Student: The target is a TetR family transcriptional regulator from Actinomycetes.

Target sequence: MSRAERERQILDAATVEFGRRGYAYASLTDIASAAGVSRPLLYAYFGSRDGLHSACVRQAGSILIDSLSRVRSDSGAQGDYPSPLATIFIALERRTQYWSTIYDHTLPRSSPGYAAAQEFQHVLTTMSALCLPDTIADADSDDRSLLHALWFSTISTTISWWSERPDKAPQEMVERWLRLLAPLSHAATASGPRQLDYALPTRARRQGCGSRHEPR

Starting minibinder: MSKEDKNVEQLWKALKKWKKKREKKGNDSEPTFEEKQKLIKVFVKAYFENGGNVDEDDIDLDDLDD

This is the structural model for those sequences.
């Protein structure tokens, strides 16, 4: 096994452990065991716990940026799902550990991994701005900023919830998000829940209940 | 205004410039999200090339038409 292959094997195991337990509670012993190496070999490759963690942050950031910016042409046209949500959840299928490594609430501000994680958070959050409807471009800049922050917070929370439930398909995550949280995506342009009620249940219910020529 | 807010605003400005460029070529349709992912990719390249501060003029819109 080459040095590069062993390094990747260690990083993969480390990302799982850091993503699952957070920086503060991750076990180097468990990482070494999962990677099939000794703790001295971890230190030989990465210098320190912080060296290993920083390498995990950079790997996770790179993978997330690449996955979330990739244009998907092999699936053909997407049916009824919004492209931004589908892109996010498809890109994160079996990759939530990379998200958790970047968005790690246990990470001390003084650690070398914190600055790197903050930089990737900046990039990922900025990339997500175009997931909002284009009509927000003409809104008040404070409204844009707040709506973007709220939208991103709900996505981040959804990914964390999903990380505990890896059997759920990306399509289910899209459908669930839309059902529960879509009004936030329409905050600058839509009237809200009353408009949704008008479009679907009211017409179906009136047709079933109010017809004078109903079958006998 | 935070560094994040400034970069987000530059990305929105780049989108506006790109829409005008498309309109001059006869394309009045709104970009799809898949098309906007190309803009996002060029933005990310500019972000790292310019030390984390992107002006809309740093974003090479000519790359989007390939």
């Amino acid at each position: 096994m080459s040095r590069a292959e062993r390094e990747r094997q260690i990083l993969d195991a480390a990302t799982v452990e850091f993503g699952r337990r957070g920086y503060a509670y991750a076990s180097l012993t468990d990482i070494a065991s999962a990677a099939g190496v000794s703790r001295p070999l971890l230190y030989a490759y990465f210098g320190s716990r912080d060296g290993l963690h920083s390498a995990c942050v950079r790997q996770a950031g790179s993978i997330l940026i690449d996955s979330l910016s990739r244009v998907r042409s092999d699936s053909g046209a997407q049916g009824d799902y919004p492209s931004p949500l589908a892109t996010i959840f498809i890109a994160l299928e079996r990759r939530t550990q990379y998200w958790s490594t970047i968005y790690d609430h246990t990470l001390p501000r003084s650690s070398p991994g914190y600055a790197a994680a903050q930089e990737f958070q900046h990039v990922l959050t900025t990339m997500s701005a175009l997931c909002l409807p284009d009509t927000i471009a003409d809104a008040d800049s404070d409204d844009r900023s707040l709506l973007h922050a709220l939208w991103f917070s709900t996505i981040s929370t959804t990914i964390s919830w999903w990380s505990e439930r890896p059997d759920k398909a990306p399509q289910e995550m899209v459908e669930r998000w839309l059902r529960l949280l879509a009004p936030l995506s329409h905050a600058a342009t839509a009237s809200g829940p009353r408009q949704l009620d008008y479009a679907l249940p009211t017409r179906a219910r009136r047709q079933g209940c109010g017809s004078r020529h109903e079958p006998r | 205004m935070s560094k994040e807010d400034k970069n987000v605003e530059q990305l929105w400005k780049a989108l506006k410039k790109w829409k005008k460029k498309r309109e001059k070529k006869g394309n009045d349709s709104e970009p799809t999200f898949e098309e906007k992912q190309k803009l996002i990719k060029v933005f990310v390249k500019a972000y790292f090339e310019n030390g984390g501060n992107v002006d809309e003029d740093d974003i090479d819109l000519d790359d989007l038409d390939d």

Tutor: Every structure and effect here comes from computational prediction rather than measurement.

Student: Is the I40K mutant predicted to bind more tightly than the starting design?

Tutor: No, predicted binding is far weaker. Ile40, in the binder's second helix, rests against the target's Met127 and Leu130. With lysine, the binder cannot be placed reliably, probably because burying a charge against these nonpolar side chains is costly.

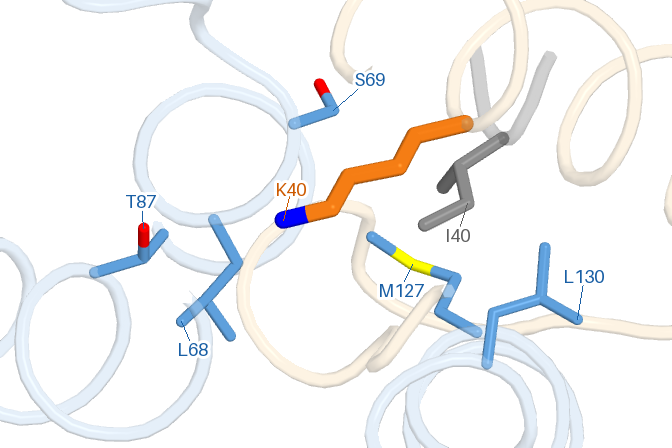
I40K laid onto the earlier pose, with the old side chain gray, the new one orange and target residues, including Met127 and Leu130, blue. Throughout, dashed lines are the polar contacts of just the one model drawn; the text follows the consensus of the predictions, so the two can differ.

Student: Would E30A help or hurt the interaction?

Tutor: Neither, really, in the prediction. The binder's loop residue Glu30 lies near the target's Asp134, which is also negative. Alanine removes that pairing and hardly reaches the aspartate, so any repulsion seems minor. The starting design stays.

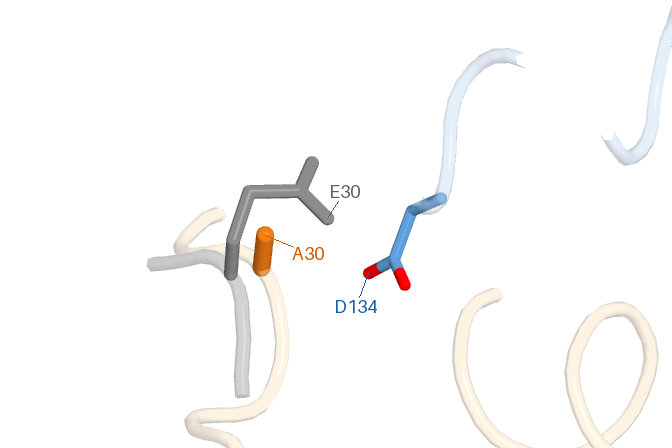
E30A beside target Asp134.

Student: Say whether V44A hurts or helps binding.

Tutor: It is predicted to help, and this mutant becomes the current lead. In the second helix, Val44 touches the target's Ile65 and Met127, while alanine keeps only Ile65. Binder Leu11 shifts from target Thr126 to Met127, among other rearrangements, so a smaller side chain may let the helices settle better.

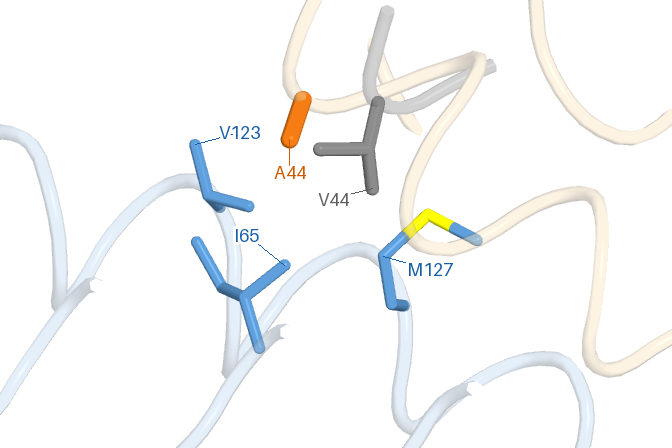
V44A with target Ile65, Val123 and Met127.

Student: Tell me if adding E30P compromises binding.

Tutor: No, predicted binding is intact, though no better, so proline is not kept. Like alanine, it removes the charge and only grazes target Asp134. Binder Lys19 also loses its salt bridge to that aspartate, at no evident cost.

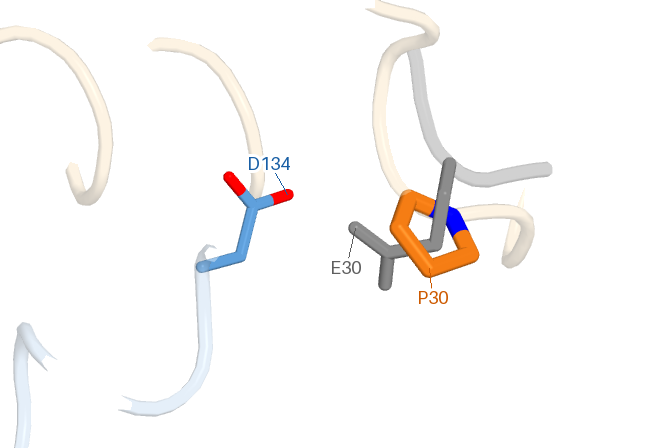
E30P beside target Asp134.

Student: How does predicted affinity change with L39I?

Tutor: It falls sharply. Both side chains meet target Leu130 from the second helix, but in the mutant, binder Leu11 loses target Met127, and binder Phe33 trades target Pro84 and Leu130 for Arg72. Isoleucine branches nearer the backbone, which may disturb the surrounding fit.

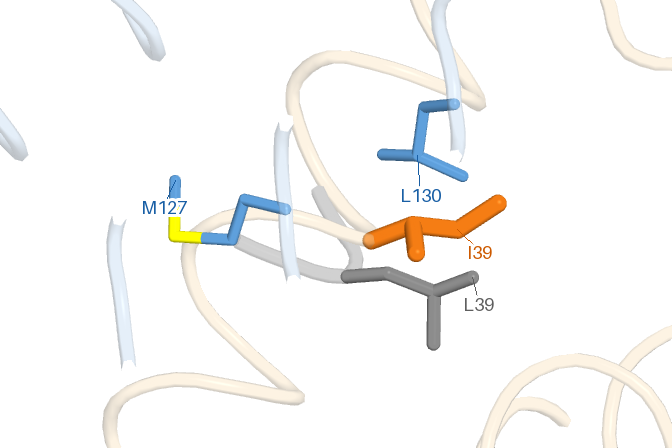
L39I with target Met127 and Leu130.

Student: Is I40K expected to keep, gain or lose binding now that Ala44 is present?

Tutor: It is again likely to lose a great deal. In the current lead, Ile40 nestles among the target's Ile65, Leu68, Ser69 and Met127. Lysine once more yields no trustworthy arrangement of the complex, suggesting that this largely nonpolar patch still rejects a charge.

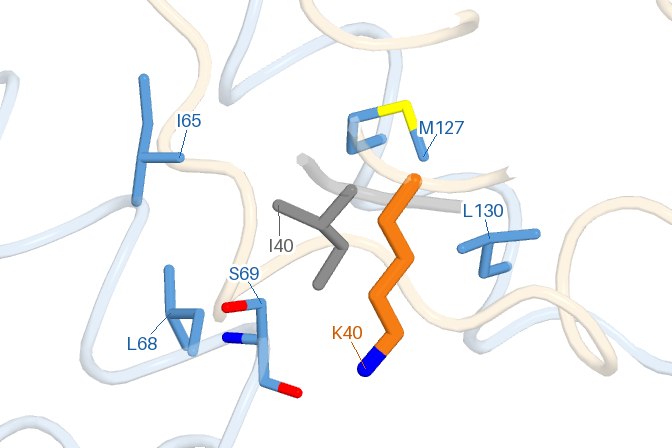
I40K laid onto the current lead's pose, with target Ile65, Leu68, Ser69, Met127 and Leu130.

Student: Does the F43M mutant bind more tightly than the current lead?

Tutor: No, modelled binding is much weaker. Phe43, in the second helix, covers the target's Val123, Thr126 and Met127. Methionine gives up Val123, and binder Leu11 loses target Met127. A flexible chain probably fills this space less well than a broad ring.

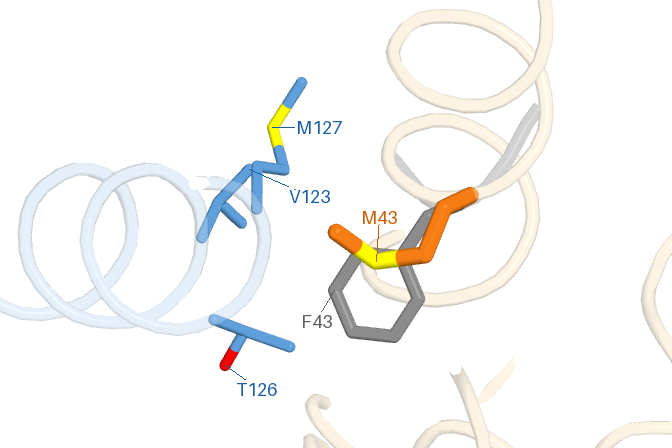
F43M with target Val123, Thr126 and Met127.

Student: Would N7Q help or hurt?

Tutor: Neither, by the prediction. Asn7, in the binder's first helix, only brushes target Thr126, as does the longer glutamine. Binder Glu4 loses a hydrogen bond to target His122 with little apparent consequence. Asparagine stays.

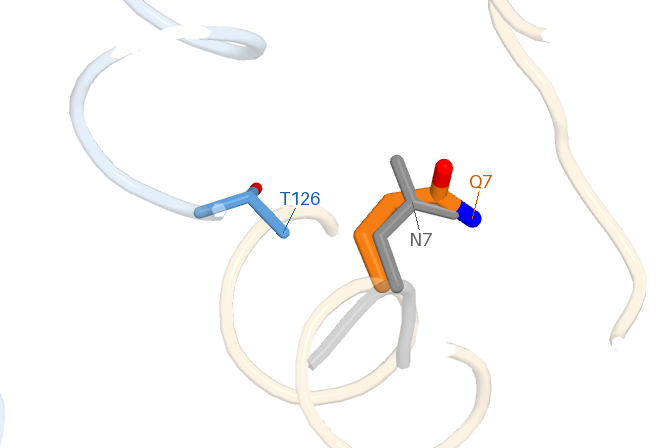
N7Q beside target Thr126.

Student: Does F33L hurt or help?

Tutor: It hurts predicted binding badly. Phe33, early in the second helix, spans the target's Ser83, Pro84, Thr87 and Leu130. Leucine reaches only Ser83 and Pro84, and that reduced coverage, with nothing gained in return, may contribute.

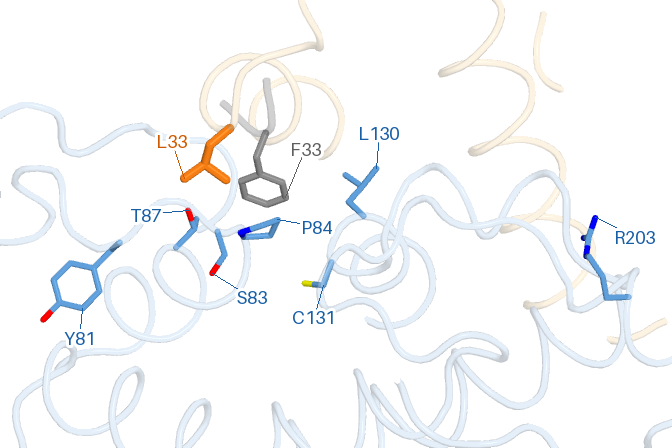
F33L with target residues including Ser83, Pro84, Thr87 and Leu130.

Student: Does D5E compromise binding?

Tutor: No, computed binding is about the same, so the current lead stands. Either acid can hydrogen-bond from the first helix to target Ser145, which may be why the extra length is tolerated.

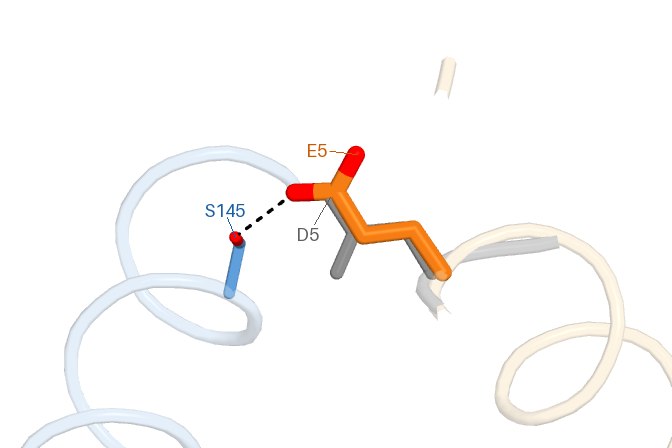
D5E beside target Ser145.

Student: Describe the change in predicted affinity from E34R.

Tutor: It holds steady. Glu34, in the second helix, makes only glancing contact with target Ser73. Arginine lies against target Val71 and Tyr81, while binder Gln37 loses target Ser69. The new contacts bring no net benefit, and glutamate is retained.

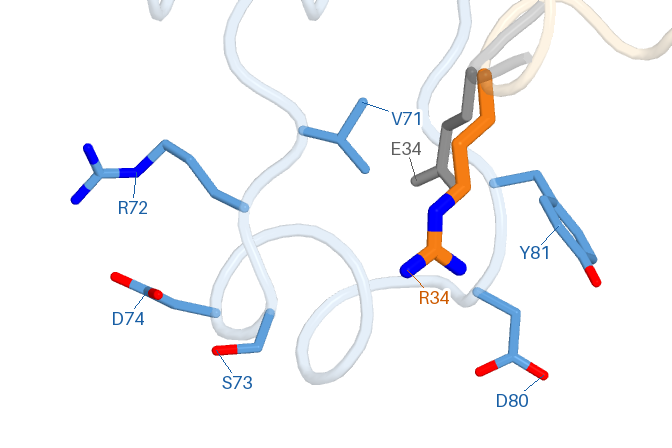
E34R with target residues including Val71, Ser73 and Tyr81.

Student: Should I expect F48D to keep, gain or lose binding?

Tutor: Expect a large loss. Phe48, in the second helix, sits against the target's Glu119, Phe120 and Val123, whereas aspartate finds no lasting contact. A short acid is presumably a poor match for two nonpolar residues and another acid.

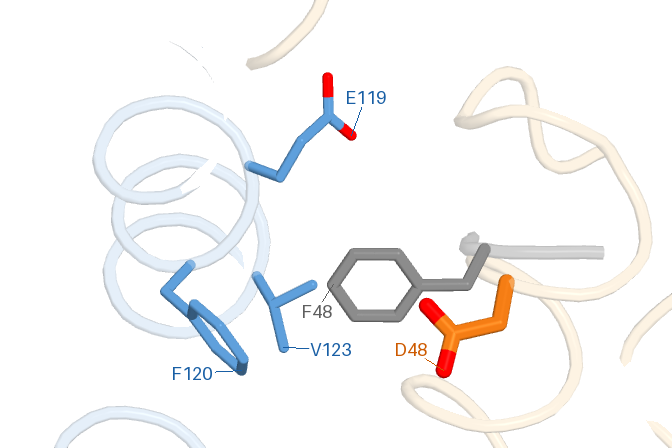
F48D with target Glu119, Phe120 and Val123.

Student: Does Q37T make binding tighter?

Tutor: No, it is predicted to be weaker. From the second helix, Gln37 hydrogen-bonds to the target backbone at Leu68 and Val71. Threonine keeps the contact with target Ser69 but makes neither bond, probably because it is too short.

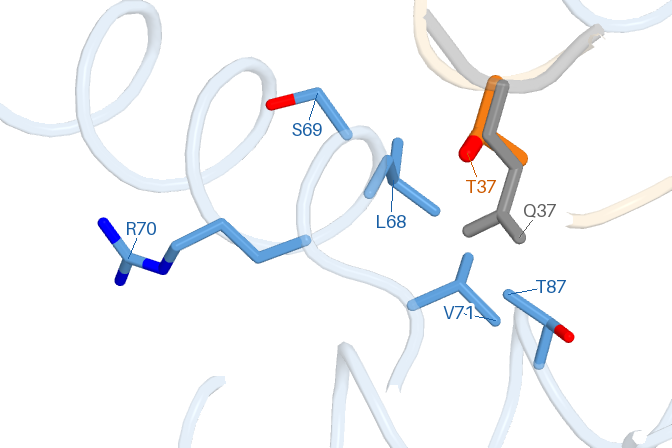
Q37T with target residues including Leu68, Ser69 and Val71.

Student: Would L15R help or hurt the interaction?

Tutor: It would hurt greatly, according to the prediction. Leu15, in the first helix, scarcely meets target Asp134. Arginine forms a salt bridge there, but binder Lys19 and Trp12 lose their own contacts with that aspartate. Similar losses are tolerated in other mutants, so the contacts do not fully explain the drop.

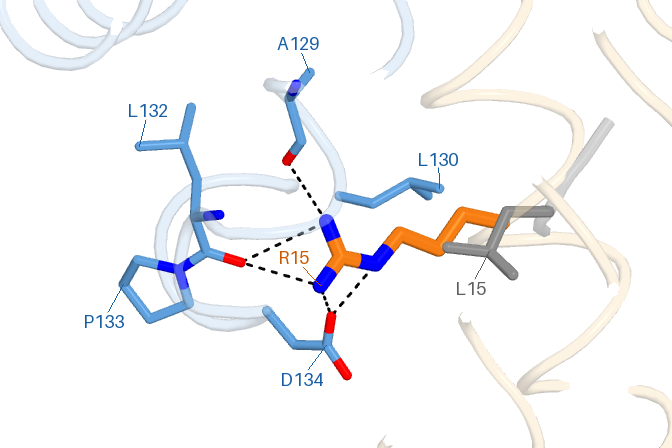
L15R with target residues including Leu130 and Asp134.

Student: Say whether F33Q hurts or helps.

Tutor: Neither, as modelled, and Phe33 stays. Glutamine keeps target Pro84 and loses Ser83, Thr87 and Leu130, but both it and binder Gln37 pick up target Tyr81. That may compensate in a way leucine does not. Losing the ring cannot by itself explain the F33L result.

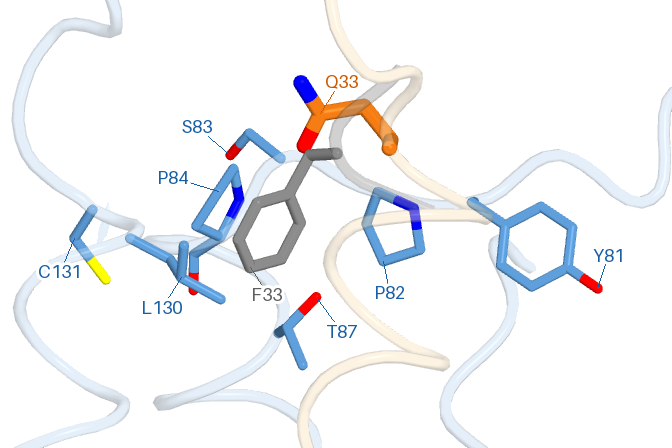
F33Q with target residues including Tyr81, Pro84, Thr87 and Leu130.

Student: Tell me if Y47M compromises binding.

Tutor: Yes, predicted binding is severely compromised. Tyr47, in the second helix, lies against the target's Glu119, His122 and Val123 and hydrogen-bonds to Glu119. Methionine exchanges Glu119 for Thr126, and contacts around target Leu130 rearrange. The ring and its hydroxyl probably suit this partly polar surface together.

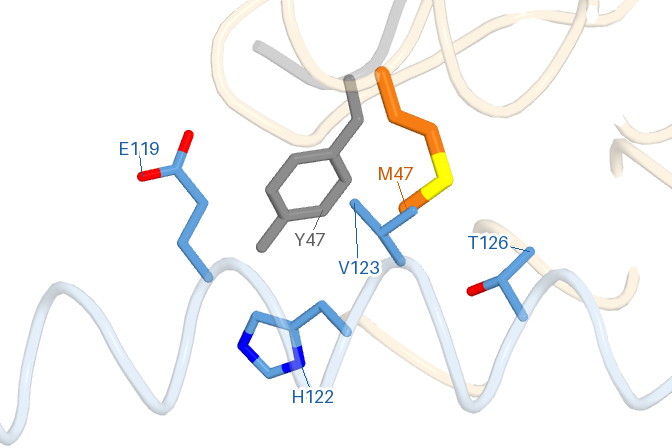
Y47M with target Glu119, His122, Val123 and Thr126.

Student: What happens to predicted affinity with F48L?

Tutor: It falls, though less than with aspartate. Leucine still touches target Glu119 but loses Phe120 and Val123. Being nonpolar seems insufficient here without the reach of the ring.

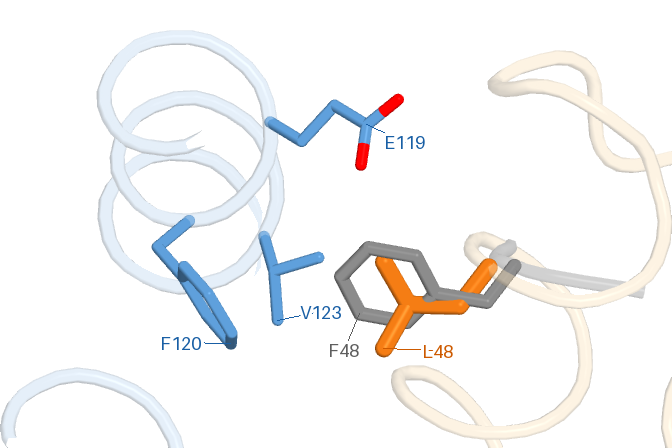
F48L with target Glu119, Phe120 and Val123.

Student: Is E4L expected to keep, gain or lose binding?

Tutor: It is likely to gain, and this mutant becomes the current lead. Glu4, in the first helix, touches target His122 and Thr125 and hydrogen-bonds to the histidine. Leucine instead lies across target Thr125, Thr126 and His148, while binder Tyr47 gains a hydrogen bond to His122. The benefit may come from added nonpolar contact while the histidine still has a partner.

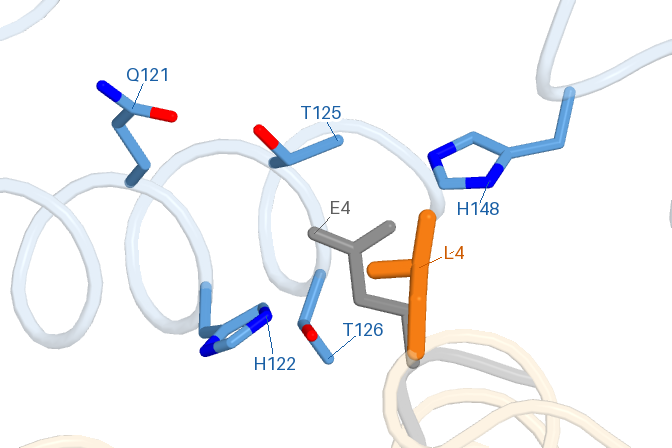
E4L with target residues including His122, Thr125, Thr126 and His148.

Student: Which design is best overall?

Tutor: The one carrying V44A and E4L. Its predicted binding is far better than the starting design's, and its interface is modelled with confidence.

Final sequence: MSKLDKNVEQLWKALKKWKKKREKKGNDSEPTFEEKQKLIKVFAKAYFENGGNVDEDDIDLDDLDD

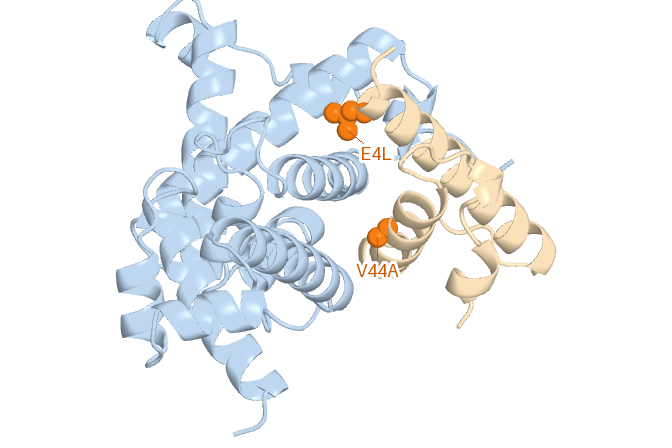
The final complex, with the target pale blue, the binder pale orange and the side chains changed by E4L and V44A as orange spheres.

Student: What does this target want from a binder?

Tutor: The predictions favor a closely fitted nonpolar face against the target helix bearing Val123, Thr126, Met127 and Leu130. On the binder, that means Leu39, Ile40 and the rings of Phe43 and Phe48, with a small alanine at position 44 and leucine at position 4. They also favor polar groups with the reach to form hydrogen bonds: binder Gln37 to the target backbone, and binder Tyr47 to target Glu119 and His122.

Binder position 33 accepts phenylalanine or glutamine but not leucine, while positions 5, 7, 30 and 34 tolerate the mutations tried. The predictions argue against lysine at 40, aspartate at 48 and arginine at 15, despite its new salt bridge. They also discourage shortening Gln37, replacing the rings at 43, 47 and 48, and even the seemingly mild swap to isoleucine at 39.